Substitutions in a minibinder against a Nocardia helicase associated domain

Target, a helicase associated domain-containing protein from Nocardia, or possibly one domain of it: MYQWESGFSRLVAYVDQHGHACVPQSYIDESGFRLGVWVLTQRRRKIKGAISDEQVERLEGLPDWTWNAKQ

Starting binder, 78 residues: SNHFSPEAKQDLFEAAAQMLEDDVPEEADRKRVARQIAQEVTARLEAKGLGGKMTLADVLNSPVFDEVFDRLLARYKQ

In silico complex, binder last:
Amino acid sequence: MYQWESGFSRLVAYVDQHGHACVPQSYIDESGFRLGVWVLTQRRRKIKGAISDEQVERLEGLPDWTWNAKQ
Amino acid sequence: SNHFSPEAKQDLFEAAAQMLEDDVPEEADRKRVARQIAQEVTARLEAKGLGGKMTLADVLNSPVFDEVFDRLLARYKQ
């Protein structure tokens, strides 16, 4: 749970900088955190039913957040 | 047949560790199991000639990933 908050915090920072939550898979932030991988992992966690309702609601609150990346 | 790059293997390791977070709360254990998952998944996919040809999303959605992830998590919980 603490690890999730760190990733979400960095996603919020990305949104503050870019205006949207459409993070490219290859994106790595200034600290070396692989935010693009983190986002992809949240989508996979949703598919497997391993993501909480609270986490879903917080992600869905971000501009342009989508559960559907290109296939 | 190509191999997965070190960067692709690192991405897979980190994704596996993140997916284990709720089930394996101890970080050292989580990293150890995630490394086992990443090593076996990459080895199986490379044996099929798919190394370097699959995106991270392709790997995470593959039956190979699901099989290895579920089996190694179940073994850890034993």

The site is a mostly helical surface where the target's hydrophobic Val37, Trp38 and Leu40 lie between basic residues: Arg34 in a loop, and Arg44, Arg45 and Lys48 in a helix. In the starting design, binder helix 1 runs from Arg34 to Arg45 and also touches the target's Gln3, helix 3 covers Leu40, and helix 4 meets Arg44 and Lys48. All structures and outcomes here come from computation, with none measured by experiment. Each variant is made from the best design so far, the incumbent, and compared with it. Substitutions are always in the binder.

1. A57I enlarges Ala57, a helix 3 residue resting against the target's Leu40. The variant is predicted to bind much more weakly, and the starting design remains the incumbent. The modelled complex is too uncertain to assign contacts. A larger hydrophobic group can help where there is a cavity to fill, but this position probably has little room for a β-branched side chain.

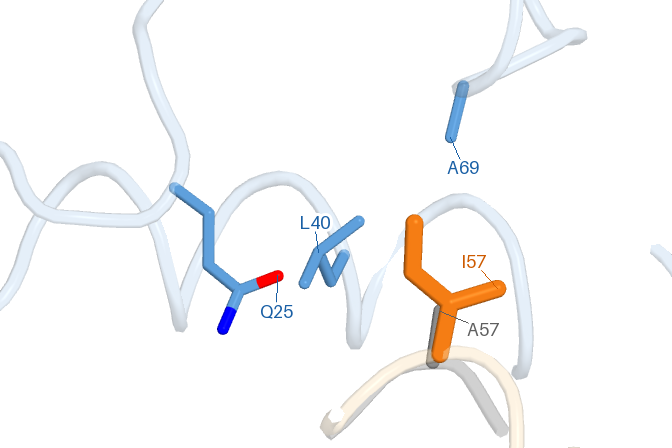
A57I beside the target's Gln25 and Leu40, with the old side chain in gray, the new one in orange and target residues in blue. The close-ups each come from a single predicted structure, whose polar contacts are dashed; the text counts only contacts that most of the models share.

2. E21K, A57I and L60K are made together. Glu21 in helix 1 touches the target's Gln3, while Ala57 and Leu60 in helix 3 lie against Leu40, and Leu60 also has a backbone hydrogen bond with the target's Arg44. The combination is expected to hurt badly and is discarded. No reliable binding arrangement emerges. Adding lysines opposite a basic surface is plausibly unfavorable, but A57I is already damaging alone, so their share is unknown.

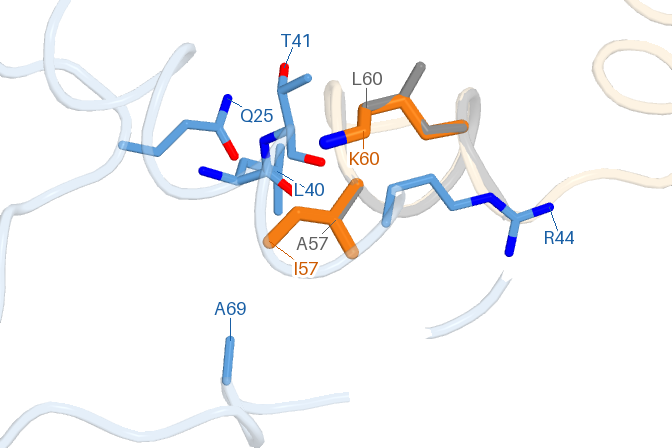
L60K and A57I, superposed on the earlier pose, with the target's Gln25, Leu40, Thr41 and Arg44.

3. D66Q removes the charge from Asp66 in helix 4, which forms salt bridges with the target's Arg44 and Lys48. The variant is predicted to bind more tightly and becomes the incumbent. Gln66 lies against Arg44, and the binder shifts on the target. Binder Ala15 now meets Val37, while binder Gln18 leaves Trp38 and Thr41 to rest on Phe33 and hydrogen-bond to the backbone of Arg34. Binder Asp11 loses touch with Val37. The gain may come from this reseating of helix 1, with the lost charge tolerated because binder Asp70 pairs with Arg44 and Lys48 in the new pose.

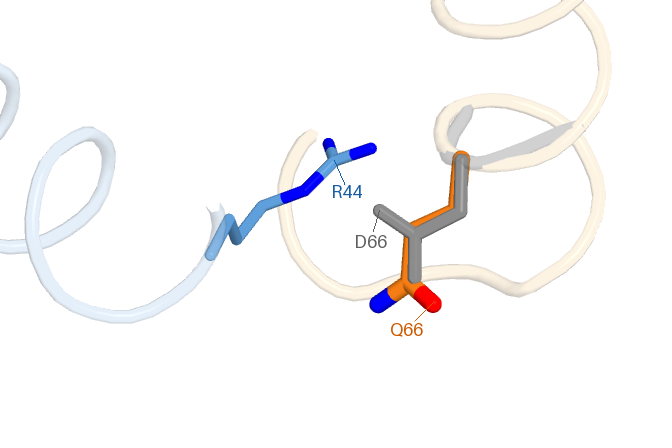
D66Q and the target's Arg44, with the previous binder superposed on the new pose.

4. A57E places an acid in helix 3, where Ala57 now only grazes the target's Gln25. This is predicted to diminish binding sharply, and the incumbent stands. Glu57 does make fuller contact with Gln25, but the hydrogen bond between binder Asp22 and the target's Gln42 disappears. Since isoleucine also fares poorly here, size is the likely common factor: a larger residue may keep the binder from settling closely.

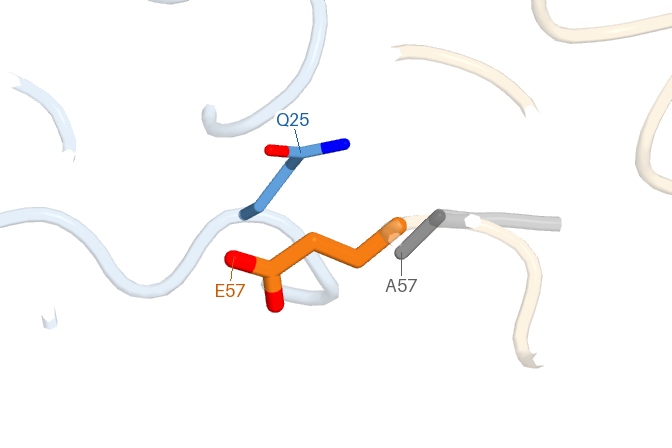
A57E next to the target's Gln25.

5. E14P, Q18L and F65S alter helices 1 and 4. Glu14 forms a salt bridge with the target's Arg34, Gln18 lies on Phe33 and Arg34 and bonds to the latter's backbone, and Phe65 brushes Arg44. Much weaker binding is predicted, so the set is dropped. The binder's placement cannot be trusted. Proline disrupts helices, leucine has no side-chain group for hydrogen bonding, and serine removes aromatic bulk; any or all of these could be responsible.

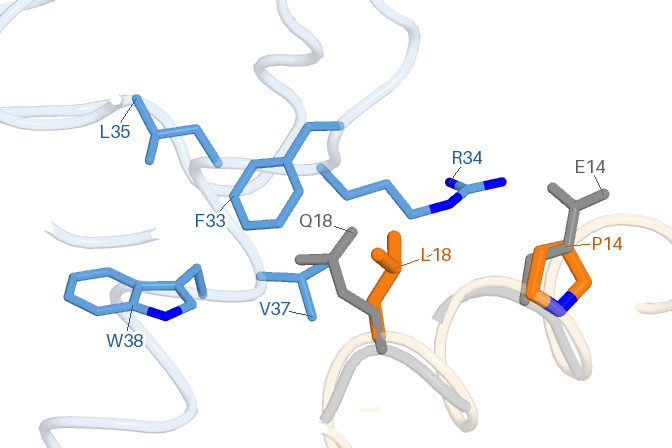
Q18L and E14P, overlaid on the earlier pose, near the target's Phe33, Arg34, Val37 and Trp38.

6. D11E lengthens Asp11, a helix 1 acid paired with the target's Arg34. Predicted binding is essentially unchanged, and the incumbent keeps its aspartate. Glu11 makes only marginal contact with Arg34. The salt bridge therefore seems dispensable, perhaps because binder Glu14 engages the same arginine.

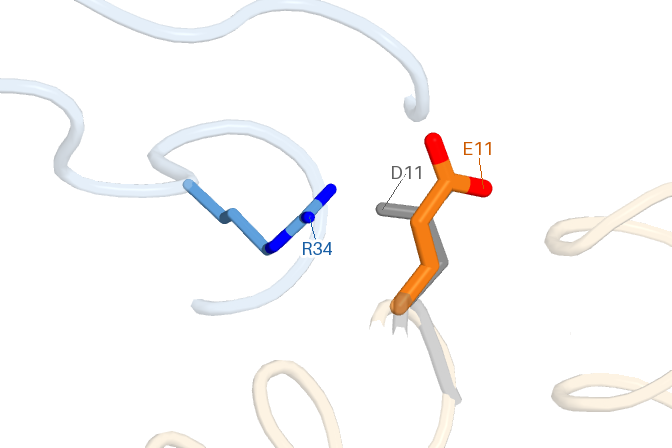
D11E and the target's Arg34.

7. M19K replaces Met19, which sits in helix 1 against the target's Val37. The substitution is expected to hurt severely and is not kept. It yields no dependable model of the complex. Lysine resembles methionine in length and flexibility, but its charged tip is probably a poor match for a hydrophobic contact with the target's Arg44 nearby.

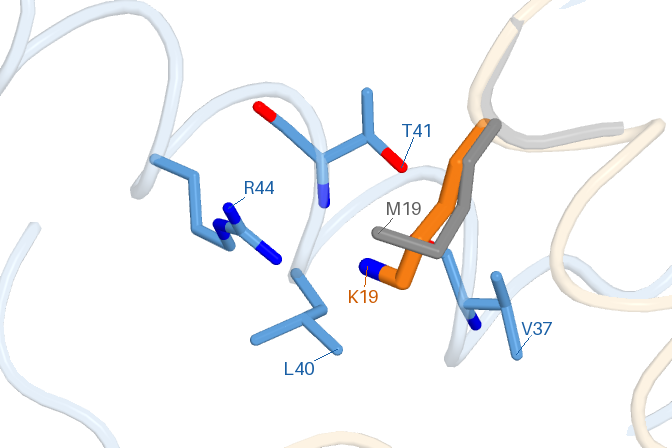
M19K, superposed on the earlier pose, among the target's Val37, Leu40, Thr41 and Arg44.

8. D70T exchanges the helix 4 aspartate that pairs with the target's Arg44 and Lys48 for a neutral residue. The variant is predicted to bind far more weakly, leaving the incumbent in place. Thr70 has no persistent contact with the target. Binder Gln66 also loses Arg44, and binder Asp22 loses its hydrogen bond to Gln42. Binder Ala57 gains contact with Gln25 and binder Leu60 a backbone hydrogen bond with Arg44, evidently without compensating. With position 66 already neutral, Asp70 probably supplies the charge that holds helix 4 to this basic patch.

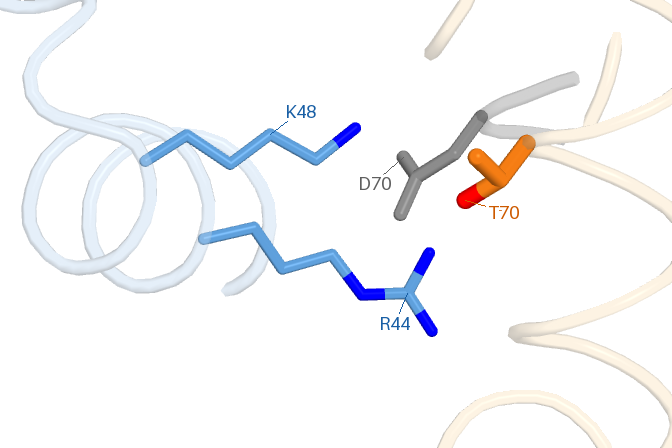
D70T opposite the target's Arg44 and Lys48.

9. D22Q, A28E and T42I are introduced together. Asp22 in helix 1 lies against the target's Trp4 and hydrogen-bonds to its backbone and to Gln42, whereas Ala28 and Thr42 in helix 2 make no lasting target contact. The set is predicted to boost binding, and all three substitutions pass into the new incumbent. Gln22 keeps the Trp4 packing and the Gln42 hydrogen bond, gives up the backbone bond, and adds contact with the target's Arg45. Glu28 and Ile42 stay clear of the target. Glutamine's extra reach is a plausible explanation, although this variant alone cannot apportion the credit.

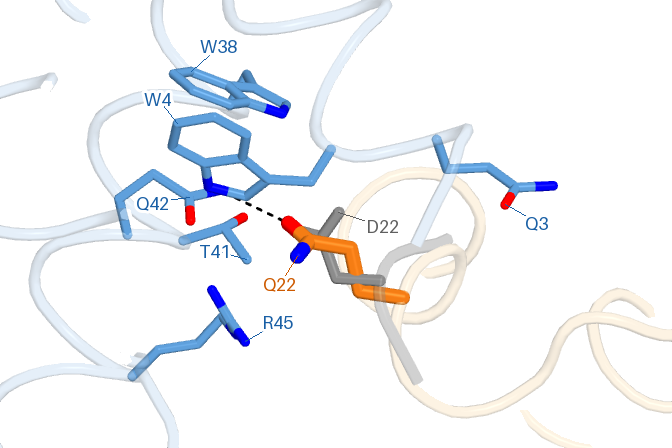
D22Q with the target's Trp4, Gln42, Arg45 and neighboring residues.

10. Q22D restores aspartate while retaining Glu28 and Ile42, replacing the glutamine that touches the target's Trp4, Gln42 and Arg45. The reversion is predicted to diminish binding greatly, so Gln22 stays. Asp22 only skims the target's Gln3, Trp4 and Arg45. This isolates position 22 and supports a real contribution from glutamine in this background. A longer, neutral side chain seems to suit the spot better than a short acid, even with an arginine close by.

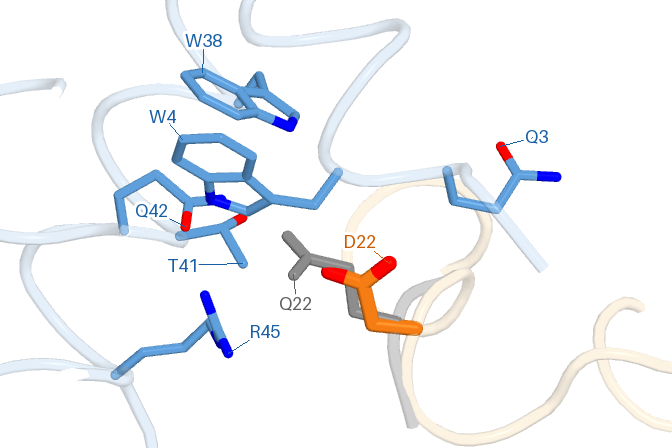
Q22D with the target's Gln3, Trp4, Gln42 and Arg45.

11. M19V puts a shorter hydrophobic residue in place of Met19, which contacts the target's Val37. The variant is predicted to bind much more weakly and is set aside. Its position on the target is unresolved. Valine lacks methionine's reach and is less favorable in a helix. Taken with M19K, this suggests that the position needs both length and nonpolar character.

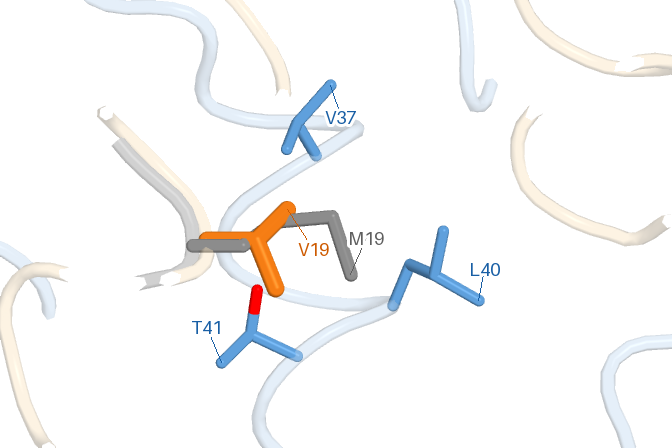
M19V, overlaid on the earlier pose, beside the target's Val37, Leu40 and Thr41.

12. Q18N, M19P and E21D all fall in helix 1. Gln18 engages the target's Phe33 and Arg34, including the Arg34 backbone, Met19 meets Val37, and Glu21 lightly touches Gln3 and Phe33. Together they are expected to hurt considerably, and none is carried forward. No credible docked structure results. Proline probably distorts the helix while removing the methionine contact, and the shorter Asn18 and Asp21 may fall short of their partners, but these effects cannot be separated.

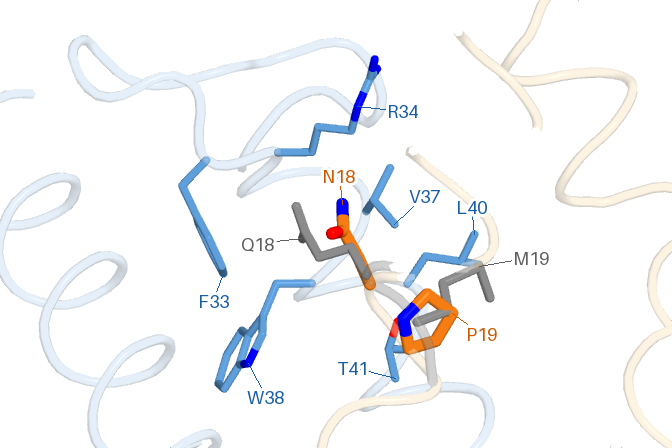
Q18N and M19P, superposed on the earlier pose, with the target's Phe33, Arg34, Val37 and Thr41.

13. P25E changes Pro25, a residue in the loop after helix 1 with no stable target contact. Tighter binding is predicted, and the variant takes over as incumbent. Glu25 likewise makes no lasting contact, and binder Gln22 no longer rests on the target's Trp4. The contacts do not explain the gain. A more flexible loop, or added negative charge near a basic site, could contribute.

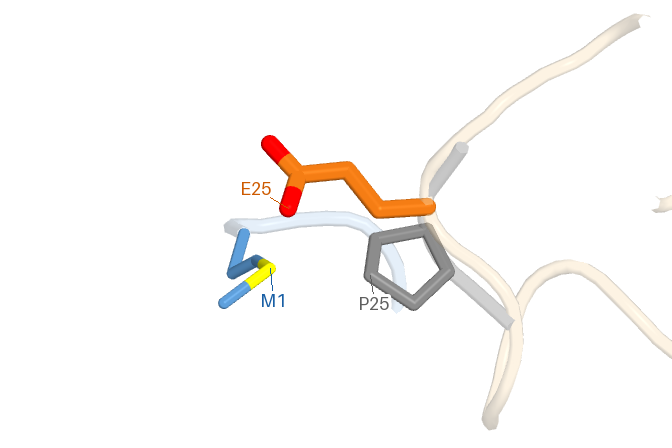
P25E and the target's Met1.

14. L60S replaces Leu60, the helix 3 residue covering the target's Leu40, with a small polar one. A large loss of binding is predicted, and the leucine is retained. Ser60 makes only glancing contact with the target's Gln25, Leu40 and Arg44. The likely cost is the hydrophobic packing between the leucines, which serine is too small and too polar to reproduce.

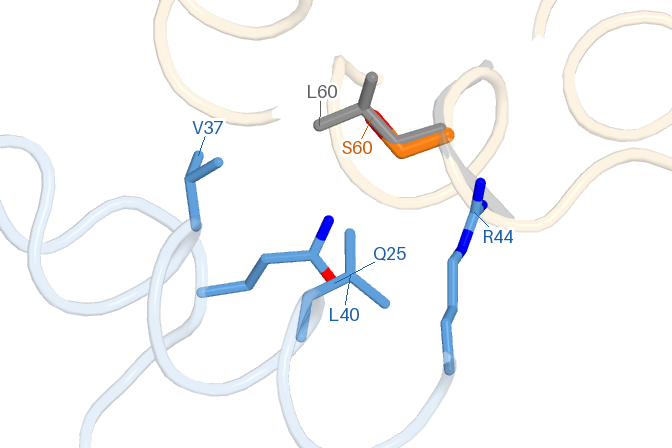
L60S among the target's Gln25, Val37, Leu40 and Arg44.

15. E14D shortens Glu14, a helix 1 acid in a salt bridge with the target's Arg34. It is expected neither to help nor to hurt appreciably, and the incumbent is unchanged. Asp14 preserves the salt bridge, although binder Ala15 loses contact with the target's Val37. The flexible arginine can probably accommodate an acid of either length.

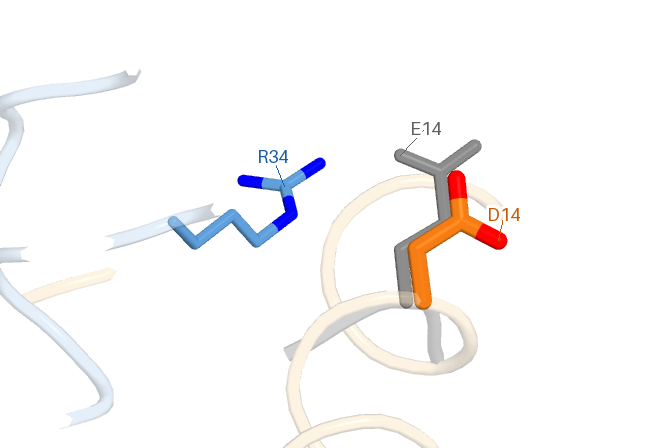
E14D and the target's Arg34.

16. A15L adds bulk at Ala15, where helix 1 lies against the target's Val37. The variant is predicted to bind far more weakly and is rejected. Its binding geometry is too doubtful to interpret. Although leucine is a chemically suitable partner for valine, the gap probably admits only a small side chain, and a larger one would push the helix away.

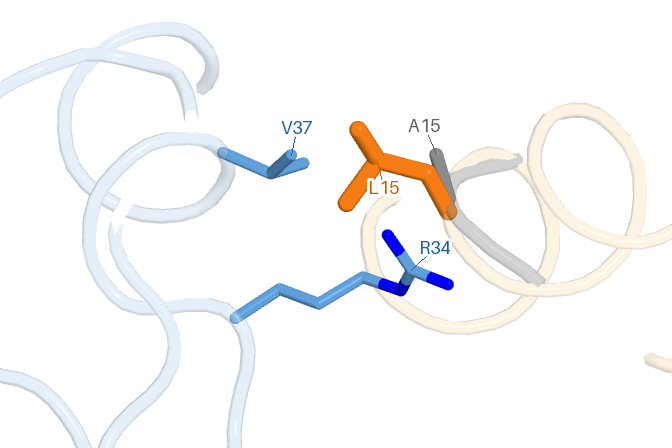
A15L, overlaid on the earlier pose, near the target's Arg34 and Val37.

17. F65L substitutes an aliphatic residue for Phe65 in helix 4, which is only just in contact with the target's Arg44. This is predicted to diminish binding markedly, so Phe65 remains. Leu65 touches Arg44 just as lightly, and the target contacts offer no explanation. The ring may instead support the packing of the binder's own helices.

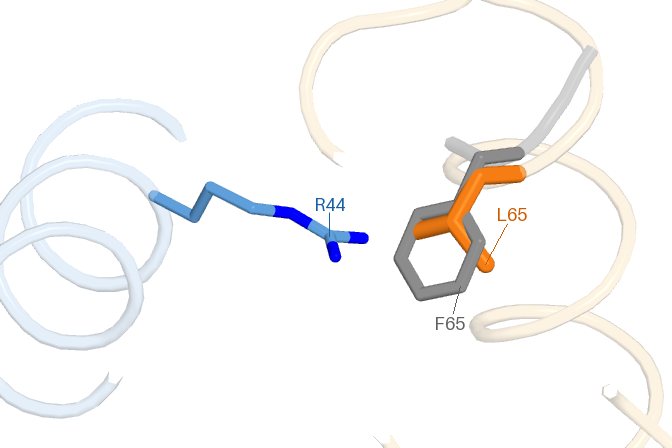
F65L beside the target's Arg44.

18. F65Q puts a polar amide in place of the same Phe65, at the fringe of the target's Arg44. Binding is predicted to be much weaker, and the incumbent is kept. Gln65 forms a hydrogen bond to Arg44, but binder Ala15 loses the target's Val37 and binder Gln22 loses Arg45. These losses in helix 1 fit a structural role for the ring, as do the results with leucine and, less directly, serine. A new hydrogen bond need not improve the interface as a whole.

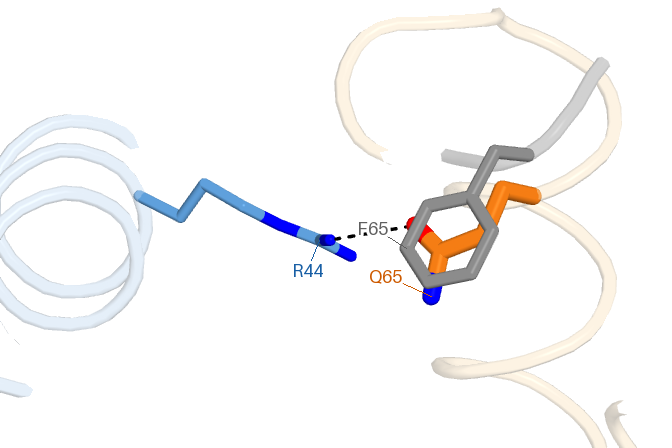
F65Q beside the target's Arg44.

The best design overall is variant 13, which carries D22Q, P25E, A28E, T42I and D66Q. It is predicted to bind much more tightly than the starting design, and its interface is modelled with confidence.

Final binder: SNHFSPEAKQDLFEAAAQMLEQDVEEEEDRKRVARQIAQEVIARLEAKGLGGKMTLADVLNSPVFQEVFDRLLARYKQ

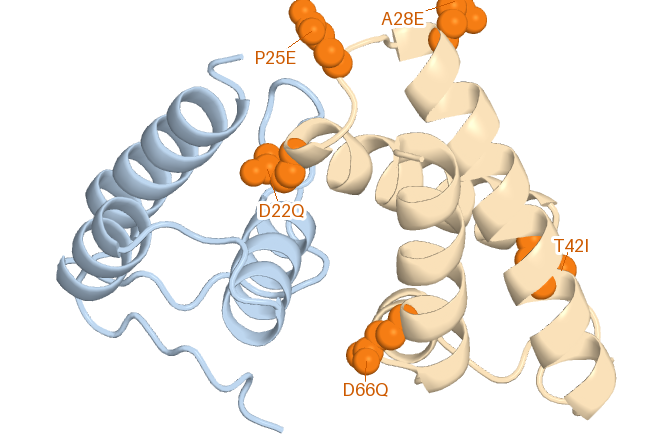
The final complex, with the target in pale blue, the binder in pale orange and side chains that differ from the start as orange spheres.

The predictions favor a closely fitted hydrophobic center. Binder Met19 supplies a long nonpolar side chain against the target's Val37 and Arg44, and binder Leu60 covers Leu40. Small residues are favored at binder position 15, against Val37, and position 57, against Gln25. Binder Phe65 is best kept aromatic despite its slight target contact.

Around this center, the predictions favor acids at particular positions. Binder Asp70 pairs with the target's Arg44 and Lys48, and binder positions 11 and 14 face Arg34, each tolerating aspartate or glutamate when changed singly. Glutamine is preferred to aspartate at binder positions 22 and 66, where it rests on Arg45 and Arg44, respectively, and glutamate is preferred to proline at loop position 25. Binder Gln18 bonds to the Arg34 backbone beside Phe33, Glu21 touches the target's Gln3, and Asn61 bonds to its Gln25, though none of these three is tested alone. The changes to avoid are added bulk at 15 or 57, a short or charged residue at 19, a small polar one at 60, loss of the ring at 65 or the acid at 70, and probably proline within helix 1.